# Changes to a nanobody against ribonuclease VapC

The target was ribonuclease VapC from an Actinomycetota bacterium.

Target sequence: MFMLDTNVLIALQKGDQEVARKLSTLNQESVGISSIVELEFRAGLIRETADSRSYQIGHAILDSVRVYPFDSSAATSGARLKLLSKNSNKMDTLIAAHAIAMGRVLVTNNTKDFENIPGLKLDNWAE

Starting nanobody, numbered sequentially along the chain: QVQLQESGGGLVQAGGSLRLSCAASGNISRILWMGWYRQAPGKEREFVAAIFVVGSINYADSVKGRFTISRDNAKNTVYLQMNSLKPEDTAVYYCASNFETYWGQGTQVTVSS

Predicted complex (target, then binder):
């Protein structure tokens, strides 16, 4: 059971073969994103040229992937992480908190950004 | 909404060939990939092959070298060419798209020894 980081969605959008291979073997219930990741990805799409191939693929990704709202359970997890670090207001901390709250593995292309977060399970599909 | 319709299943002797088709209709701009999955009686569904809109192709190890997935964009149709068929390839074959968000109804493939 997986939660995808924003850079994984960007890799899929750009045709990364290893991310694509892994996703094609998974069903809808086993993969999702936090609404925080949705926010970041949509912000990127807003800056793209309308009707470009990249823009079309980006919206197809959002239409297909299950999005989980950042709810009270995620907020509780985030509050615990914030107590462990004074500077834990970054989007990465919210994404990690949500993955922990759901008991899912966070998939990211940059595991170093997350490796010291207690209770977080990580995977990297690009390598 | 996307609709997927499989065809091409049937009975074939071991060593034979079949070609499955999956036609997509409806809101096809939502399709990122189309794939084939199969389920034998009493077994879990397993991945067979997928083809991405950006050209990537993925095969299960059990079918590499025997099966070929291809796409006809003009017809919005994906094909699975199955060669050197074995009795263990006997299953209902399902076409699916995008994390199995869209499914066909399945087509039976039976390989007799």
């Amino acid at each position: 059971m997986f939660m995808l980081d924003t850079n994984v969605l960007i890799a899929l959008q750009k045709g990364d073969q290893e991310v694509a291979r892994k996703l094609s073997t998974l069903n809808q219930e086993s993969v999702g994103i936090s609404s925080i990741v949705e926010l970041e990805f949509r912000a990127g799409l807003i800056r793209e040229t309308a009707d470009s191939r990249s823009y079309q693929i980006g919206h197809a990704i959002l239409d297909s992937v299950r999005v989980y709202p950042f709810d009270s359970s995620a907020a509780t997890s985030g509050a615990r992480l914030k107590l462990l670090s004074k500077n834990s207001n970054k989007m990465d901390t919210l994404i990690a908190a949500h993955a922990i709250a759901m008991g899912r593995v966070l998939v990211t292309n940059n595991t170093k950004d997350f490796e010291n977060i207690p209770g977080l399970k990580l995977d990297n599909w690009a390598e | 909404q996307v609709q997927l319709q499989e065809s091409g299943g049937g009975l074939v002797q071991a060593g034979g060939s079949l070609r499955l088709s999956c036609a997509a209709s409806g809101n096809i701009s939502r399709i990122l990939w189309m794939g084939w999955y199969r389920q034998a009686p009493g077994k879990e569904r397993e991945f067979v092959a997928a083809i991405f809109v950006v050209g990537s192709i993925n095969y299960a190890d059990s079918v590499k070298g025997r099966f070929t997935i291809s796409r006809d964009n003009a017809k919005n149709t994906v094909y699975l060419q199955m060669n050197s068929l074995k009795p263990e390839d006997t299953a209902v074959y399902y076409c699916a798209s995008n994390f199995e968000t869209y499914w066909g109804q399945g087509t039976q493939v039976t390989v007799s020894s």

Every structure and binding outcome described here was predicted by computation, and none was measured.

## Step 1: Arg30 to Gly, Trp33 to Gln and Ala50 to Ser

In the starting nanobody, the first parent, Arg30 of CDR1 formed a salt bridge with target Asp63, and Trp33 rested against target Leu23 and Ser24. Ala50 of CDR2 only grazed that serine. With all three replaced, predicted binding was greatly reduced, and the parent was kept. The variant could not be placed reliably on the target. Losing both a charge pair and an aromatic surface may have been responsible.

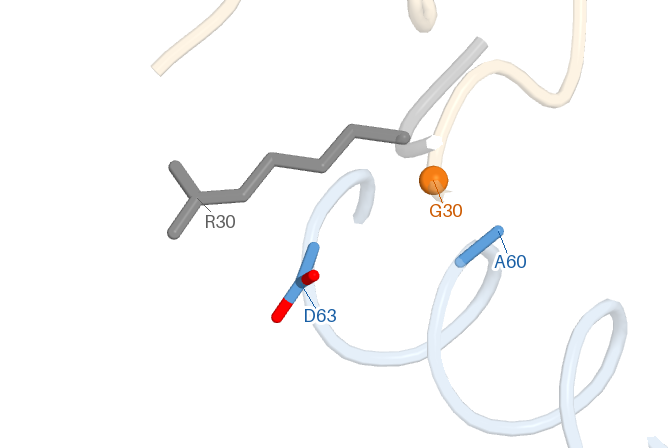
Arg30 to Gly near target Ala60 and Asp63, with the old side chain in gray, the new residue in orange and the target's residues in blue. These views use one predicted model apiece and draw its polar contacts as dashes; the description keeps to bonds found in a majority of the models.

## Step 2: Ser56 to Pro

Ser56, in CDR2, lay against target Gln17. Proline was predicted to be helpful, and this variant became the parent. The ring reached target Gly15 and Ala20 as well as Gln17, while the backbone of binder Ile57 gained a hydrogen bond to that glutamine. A closer fit of the loop probably explained the gain.

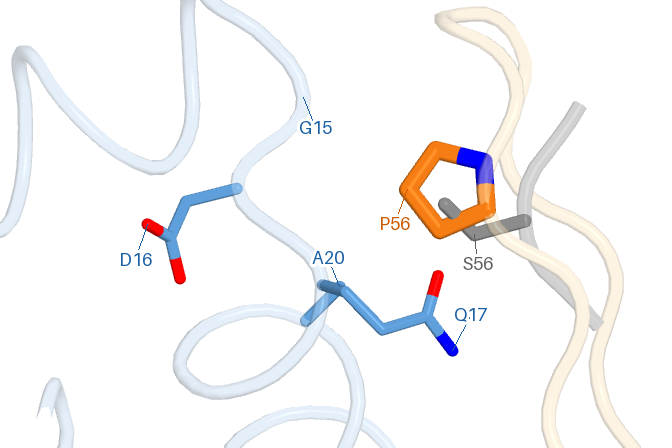
Ser56 to Pro beside target Gly15, Asp16, Gln17 and Ala20.

## Step 3: Trp33 to Leu

The CDR1 tryptophan covered target Leu23 and Ser24. Leucine reduced predicted binding and was not retained. It made no lasting contact, and binder Leu32 lost touch with target Ala60, although binder Thr101 gained a hydrogen bond to target Gln28. In this parent, the smaller side chain apparently left a loss of packing uncompensated.

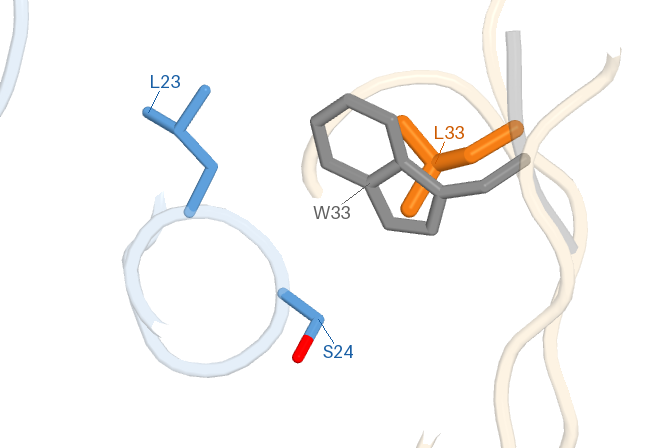
Trp33 to Leu with target Leu23 and Ser24.

## Step 4: Leu32 to Tyr, Asn58 to Thr and Phe99 to Thr

Leu32 of CDR1 touched target Ala60 and Ile61, while Asn58 of CDR2 hydrogen-bonded to target Gln17 and leaned on Arg21. Phe99 of CDR3 sat among target Leu23, Gln28, Val31, Ser64 and Val65, sharing a backbone hydrogen bond with Gln28. The combination was predicted to be very harmful and was discarded. No dependable binding geometry emerged. Threonine may have left the largely nonpolar Phe99 site underfilled, but the other changes could also have contributed.

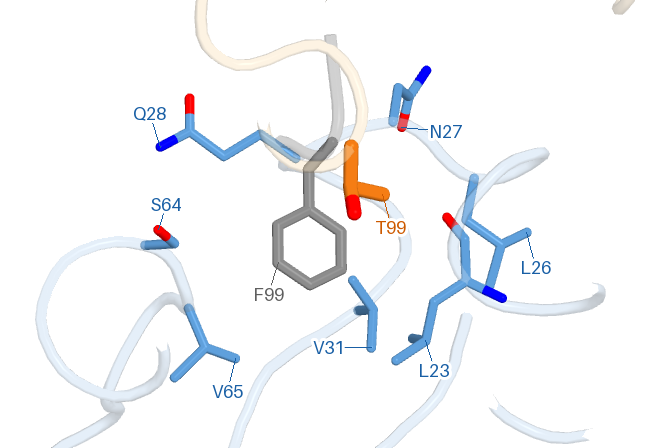
Phe99 to Thr, overlaid on the parent's pose, among target Leu23, Gln28, Val31, Ser64 and Val65.

## Step 5: Phe52 to Tyr and Phe99 to Asn

Phe52 of CDR2 met target Leu12, Ala20 and Ser24, and binder Phe99 occupied the site lined by target Leu23, Val31 and Val65. Predicted binding was sharply reduced, so the parent stood. The modelled complex was too uncertain to interpret. Both changes brought polar groups to mostly hydrophobic surfaces, where the cost of shedding water may have gone unrepaid.

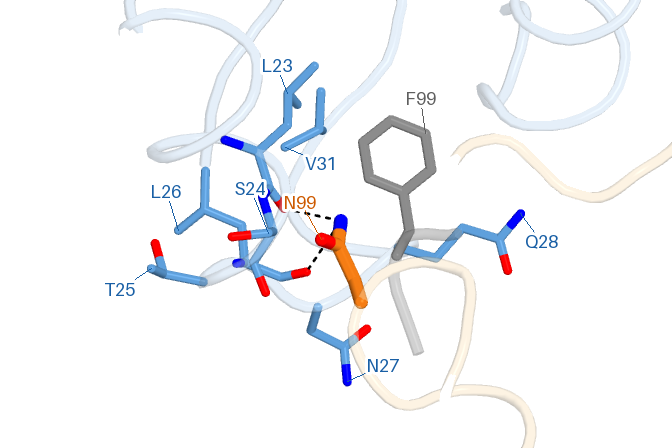
Phe99 to Asn with target Leu23 through Gln28 and Val31.

## Step 6: Val53 to Ile and Val54 to Thr

In CDR2, the backbone of Val53 hydrogen-bonded to target Arg53, and Val54 contacted target Gly15 and Ile57. Together the changes improved predicted binding, and both were carried forward. Binder Ile53 preserved the backbone bond, and Thr54 stayed against target Ile57 but no longer against Gly15. These contacts did not explain the gain, and neither change was tested alone.

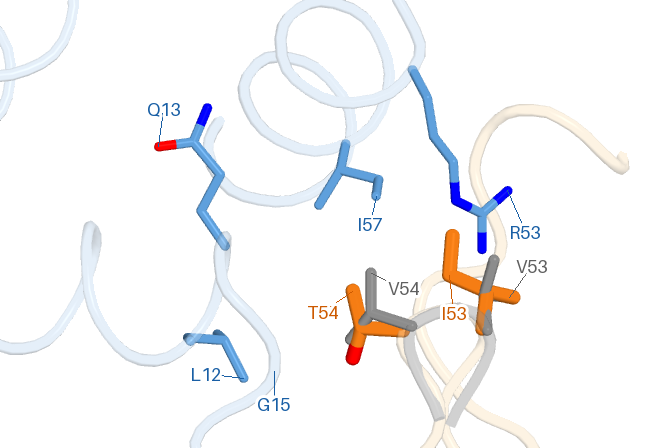
Val53 to Ile and Val54 to Thr near target Gly15, Arg53 and Ile57.

## Step 7: Tyr59 to Pro and Glu100 to Ser

Tyr59 of CDR2 had no persistent partner, whereas Glu100 of CDR3 lay along target Asn27. The pair was predicted to be harmful and was dropped. Binder Pro59 gained a backbone hydrogen bond to target Arg21, but Ser100 merely brushed target Ser24 and Leu26. Although some contacts formed elsewhere, binder Pro56 lost target Gly15 and Gln17, and framework Phe47 lost target Thr25. The losses may have outweighed the gains.

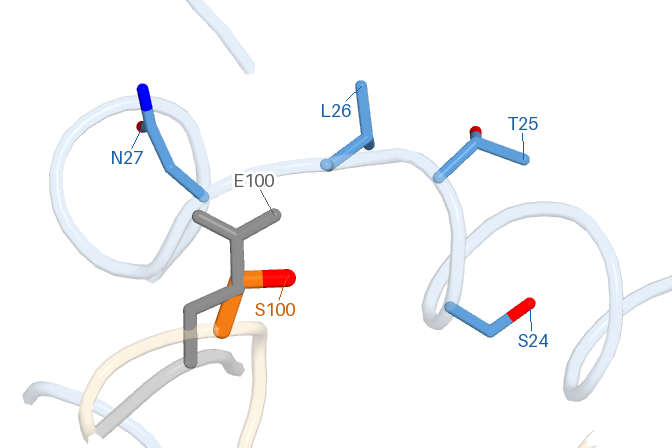
Glu100 to Ser beside target Ser24, Thr25, Leu26 and Asn27.

## Step 8: Thr54 to Glu

Binder Thr54 rested on Ile57 in a target helix. With glutamate in its place, predicted binding was greatly reduced, and threonine stayed. Yet Glu54 touched target Gly15 and Ile57 and formed a salt bridge with target Arg53, while binder Asn58 gained a hydrogen bond to the backbone of target Arg21. The contacts did not account for the result, though partly burying a charge beside isoleucine may have been costly.

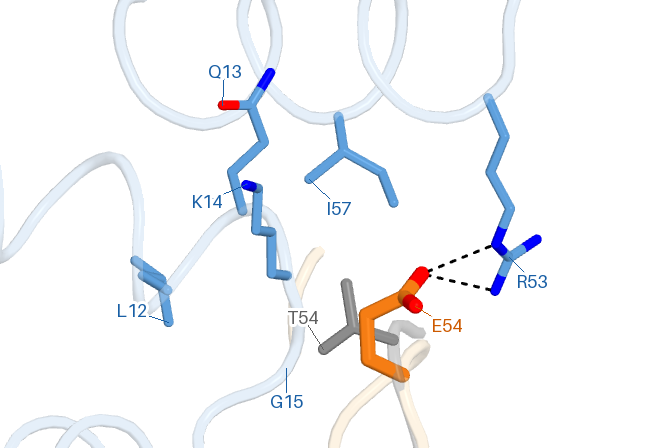
Thr54 to Glu with target Gly15, Arg53 and Ile57.

## Step 9: Thr54 to Gly

This change removed the CDR2 side chain that met target Ile57. It was predicted to be harmful, though less so than glutamate, and was not adopted. Gly54 only skimmed target Arg53 and Ile57. Binder Phe47 lost target Thr25, while binder Leu32 gained target Ser64. A compact, branched residue seemed to suit position 54, perhaps by supplying packing and restraining the loop.

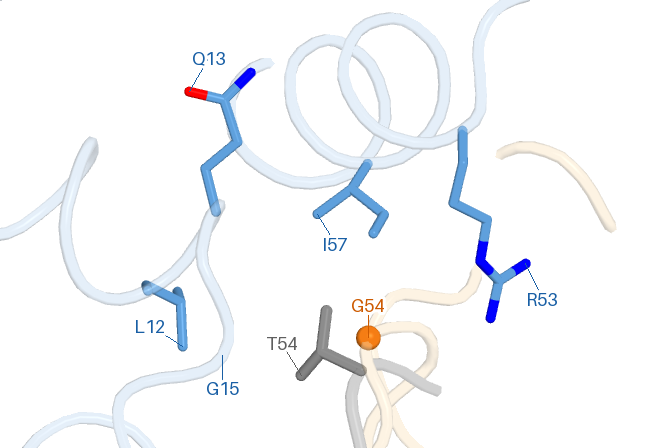
Thr54 to Gly near target Gly15, Arg53 and Ile57.

## Step 10: Leu32 to Gln

Leu32 of CDR1 made a hydrophobic contact with target Ile61. Glutamine alone severely reduced predicted binding, and the parent was retained. The variant had no trustworthy placement on the target. Because the two side chains are similar in size, the likelier cause was a polar amide facing a nonpolar stretch of helix.

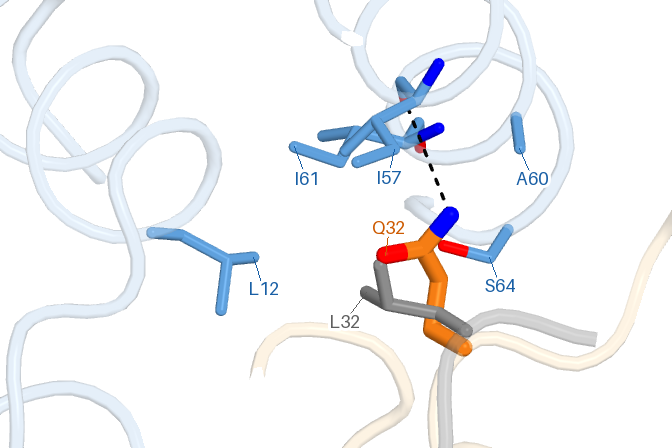
Leu32 to Gln among target Leu12, Ile57, Ala60, Ile61 and Ser64.

## Step 11: Asn98 to His

Asn98 of CDR3 both touched and hydrogen-bonded to target Ser64. Histidine was predicted to be harmful and was set aside. It kept the contact but lost the hydrogen bond, and a salt bridge regained between binder Arg30 and target Asp63 did not compensate. The smaller amide probably matched the serine better than the ring did.

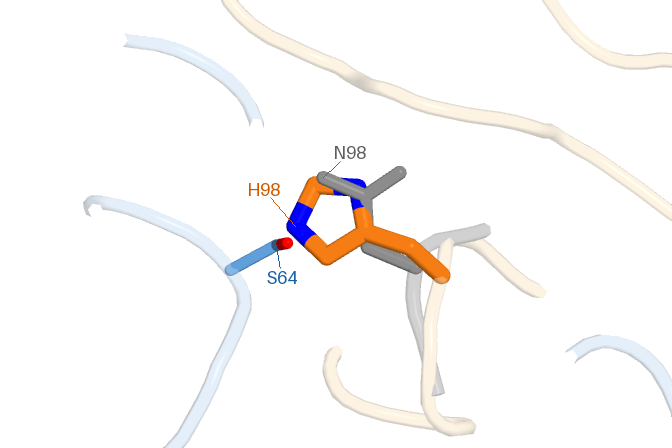
Asn98 to His beside target Ser64.

## Step 12: Pro56 to Asn, Phe99 to Leu and Glu100 to Gln

Binder Pro56 lay against target Gly15, Gln17 and Ala20. In CDR3, Phe99 contacted target Leu23, Asn27, Gln28, Val31, Ser64 and Val65, and Glu100 touched target Asn27. Predicted binding was improved, and all three changes entered the parent.

Asn56 kept proline's contacts and added hydrogen bonds to target Gln17 and the Gly15 backbone. Leu99 retained the backbone bond to target Gln28, giving up Leu23 and Ser64 but reaching Leu26. Gln100 remained on target Asn27, and binder Asn58 lost its bond to target Ser24. The new hydrogen bonds were a plausible source of the gain, although no change was isolated.

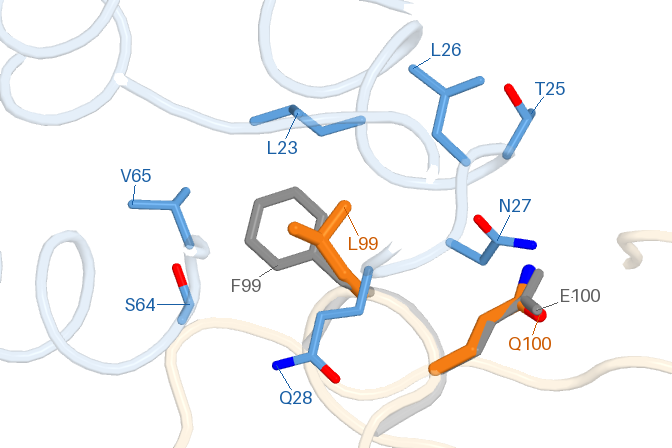
Phe99 to Leu and Glu100 to Gln with target Leu23, Leu26, Asn27, Gln28, Ser64 and Val65.

## Step 13: Leu32 to Arg

In the new parent, Leu32 sat against target Ala60 and Ile61. Arginine was predicted to be very harmful, so leucine remained. No reliable complex was obtained. As with glutamine, the nonpolar patch appeared to disfavor a polar side chain, even with target Asp63 nearby as a possible charge partner.

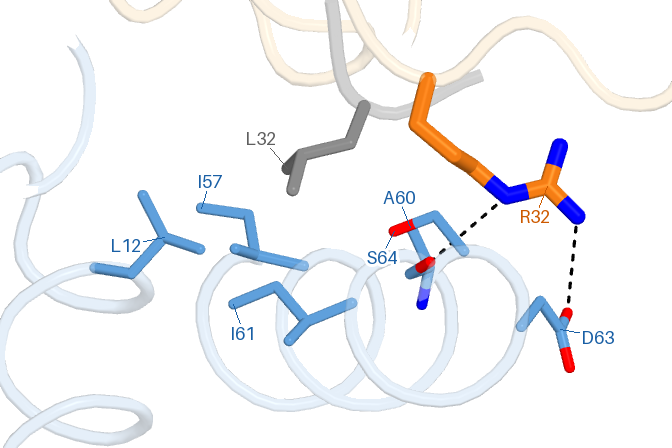
Leu32 to Arg near target Ala60, Ile61, Asp63 and Ser64.

## Step 14: Trp33 to Gln, Leu99 to Phe and Gln100 to Arg

Binder Trp33 covered target Leu23 and Ser24. Leu99 met target Leu26, Asn27, Gln28, Val31 and Val65, and Gln100 adjoined target Asn27. The changes greatly reduced predicted binding, and the variant was discarded.

Gln33 found no stable partner, and binder Phe52 lost target Ser24. Arg100 kept target Asn27 and hydrogen-bonded to the Thr25 backbone, but Phe99 touched only target Leu23 and Ser64, without the backbone bond to Gln28. Since phenylalanine had fitted earlier parents, the accompanying changes may have unseated it.

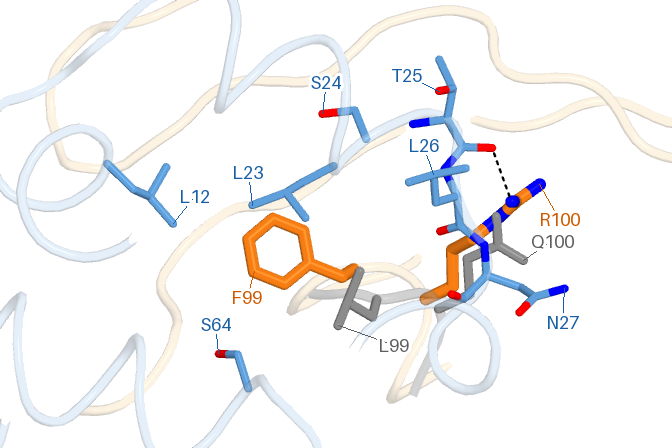
Leu99 to Phe and Gln100 to Arg with target Leu23, Thr25, Asn27 and Ser64.

## Step 15: Trp33 to Leu and Leu99 to Phe

Binder Trp33 still lay over target Leu23 and Ser24, with Leu99 in the site bounded by target Leu26, Val31 and Val65. This pair was predicted to be helpful and gave the next parent.

Leu33 made only glancing contact with target Ser24, but Phe99 kept all of leucine's interactions and added target Leu23 and Ser64. Binder Gln100 gained a hydrogen bond to the backbone of target Thr25, and binder Asn58 switched its bond from target Gln17 to Ser24. Fuller packing at position 99 may have helped. However, Leu33 alongside Phe99 had reduced predicted binding in step 3, so its effect probably depended on the changes acquired since.

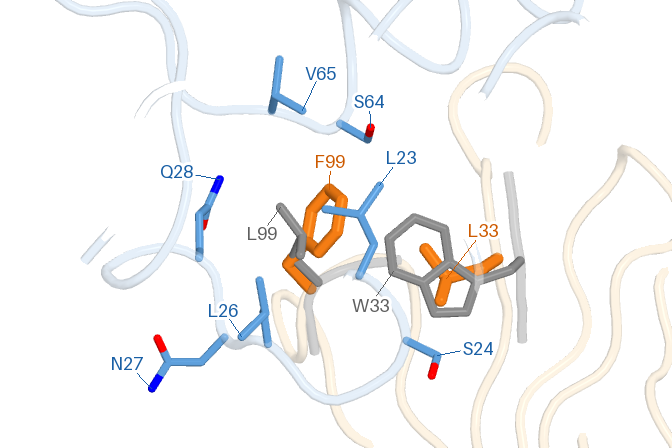
Trp33 to Leu and Leu99 to Phe among target Leu23, Ser24, Leu26, Gln28, Ser64 and Val65.

## Step 16: Phe52 to Asn and Gly55 to Tyr

In CDR2, Phe52 rested on target Leu12, Ala20 and Ser24, while Gly55 scarcely reached target Arg53. Predicted binding was greatly reduced, and the parent was kept. The variant's position on the target was uncertain. Removing the aromatic ring, crowding the loop with tyrosine, or both could have been responsible.

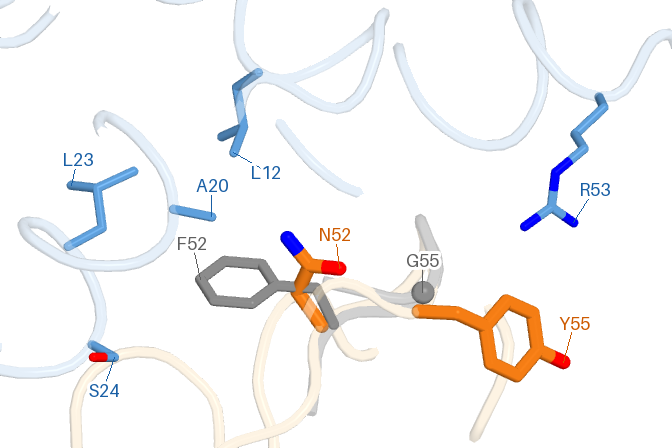
Phe52 to Asn and Gly55 to Tyr with target Leu12, Ala20, Leu23, Ser24 and Arg53.

## The resulting nanobody

The best design came from step 15, with predicted binding greatly improved over the start and a confidently modelled interface. It carried Trp33 to Leu, Val53 to Ile, Val54 to Thr, Ser56 to Asn and Glu100 to Gln.

Final sequence: QVQLQESGGGLVQAGGSLRLSCAASGNISRILLMGWYRQAPGKEREFVAAIFITGNINYADSVKGRFTISRDNAKNTVYLQMNSLKPEDTAVYYCASNFQTYWGQGTQVTVSS

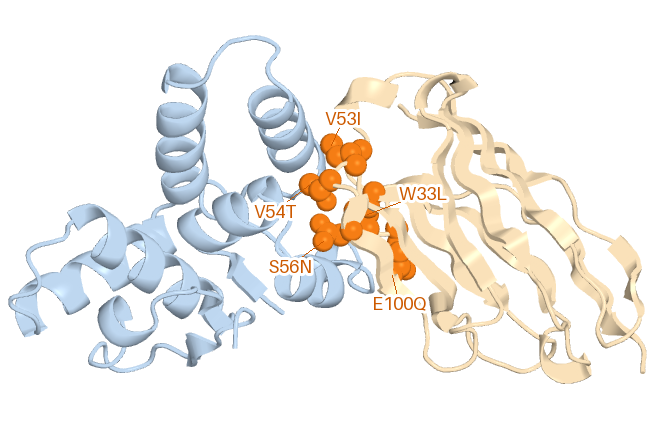
The whole final complex, with the target in pale blue, the binder in pale orange and the side chains that differ from the start as orange spheres.

## What the target asked of a binder

The predictions favored a hydrophobic anchor in each binder loop: Leu32 against target Ala60 and Ile61, Phe52 against target Leu12 and Ala20, and Phe99 among target Leu23, Leu26, Val31 and Val65, with its backbone bonded to Gln28. Leucine also served at position 99. Every variant with a more polar residue at an anchor fared far worse, although only position 32 was tested alone.

Around these anchors, the predictions favored a small, branched, uncharged residue at binder position 54, and amides at 56, 58 and 100 that hydrogen-bonded to target Gly15, Gln17, Ser24 and Thr25. Asparagine was preferred to histidine at binder position 98, while the choice between tryptophan and leucine at 33 depended on context. The predictions argued against glutamate or glycine at 54, against the combinations containing Gln33, and against taking a new salt bridge as sufficient evidence of a better fit.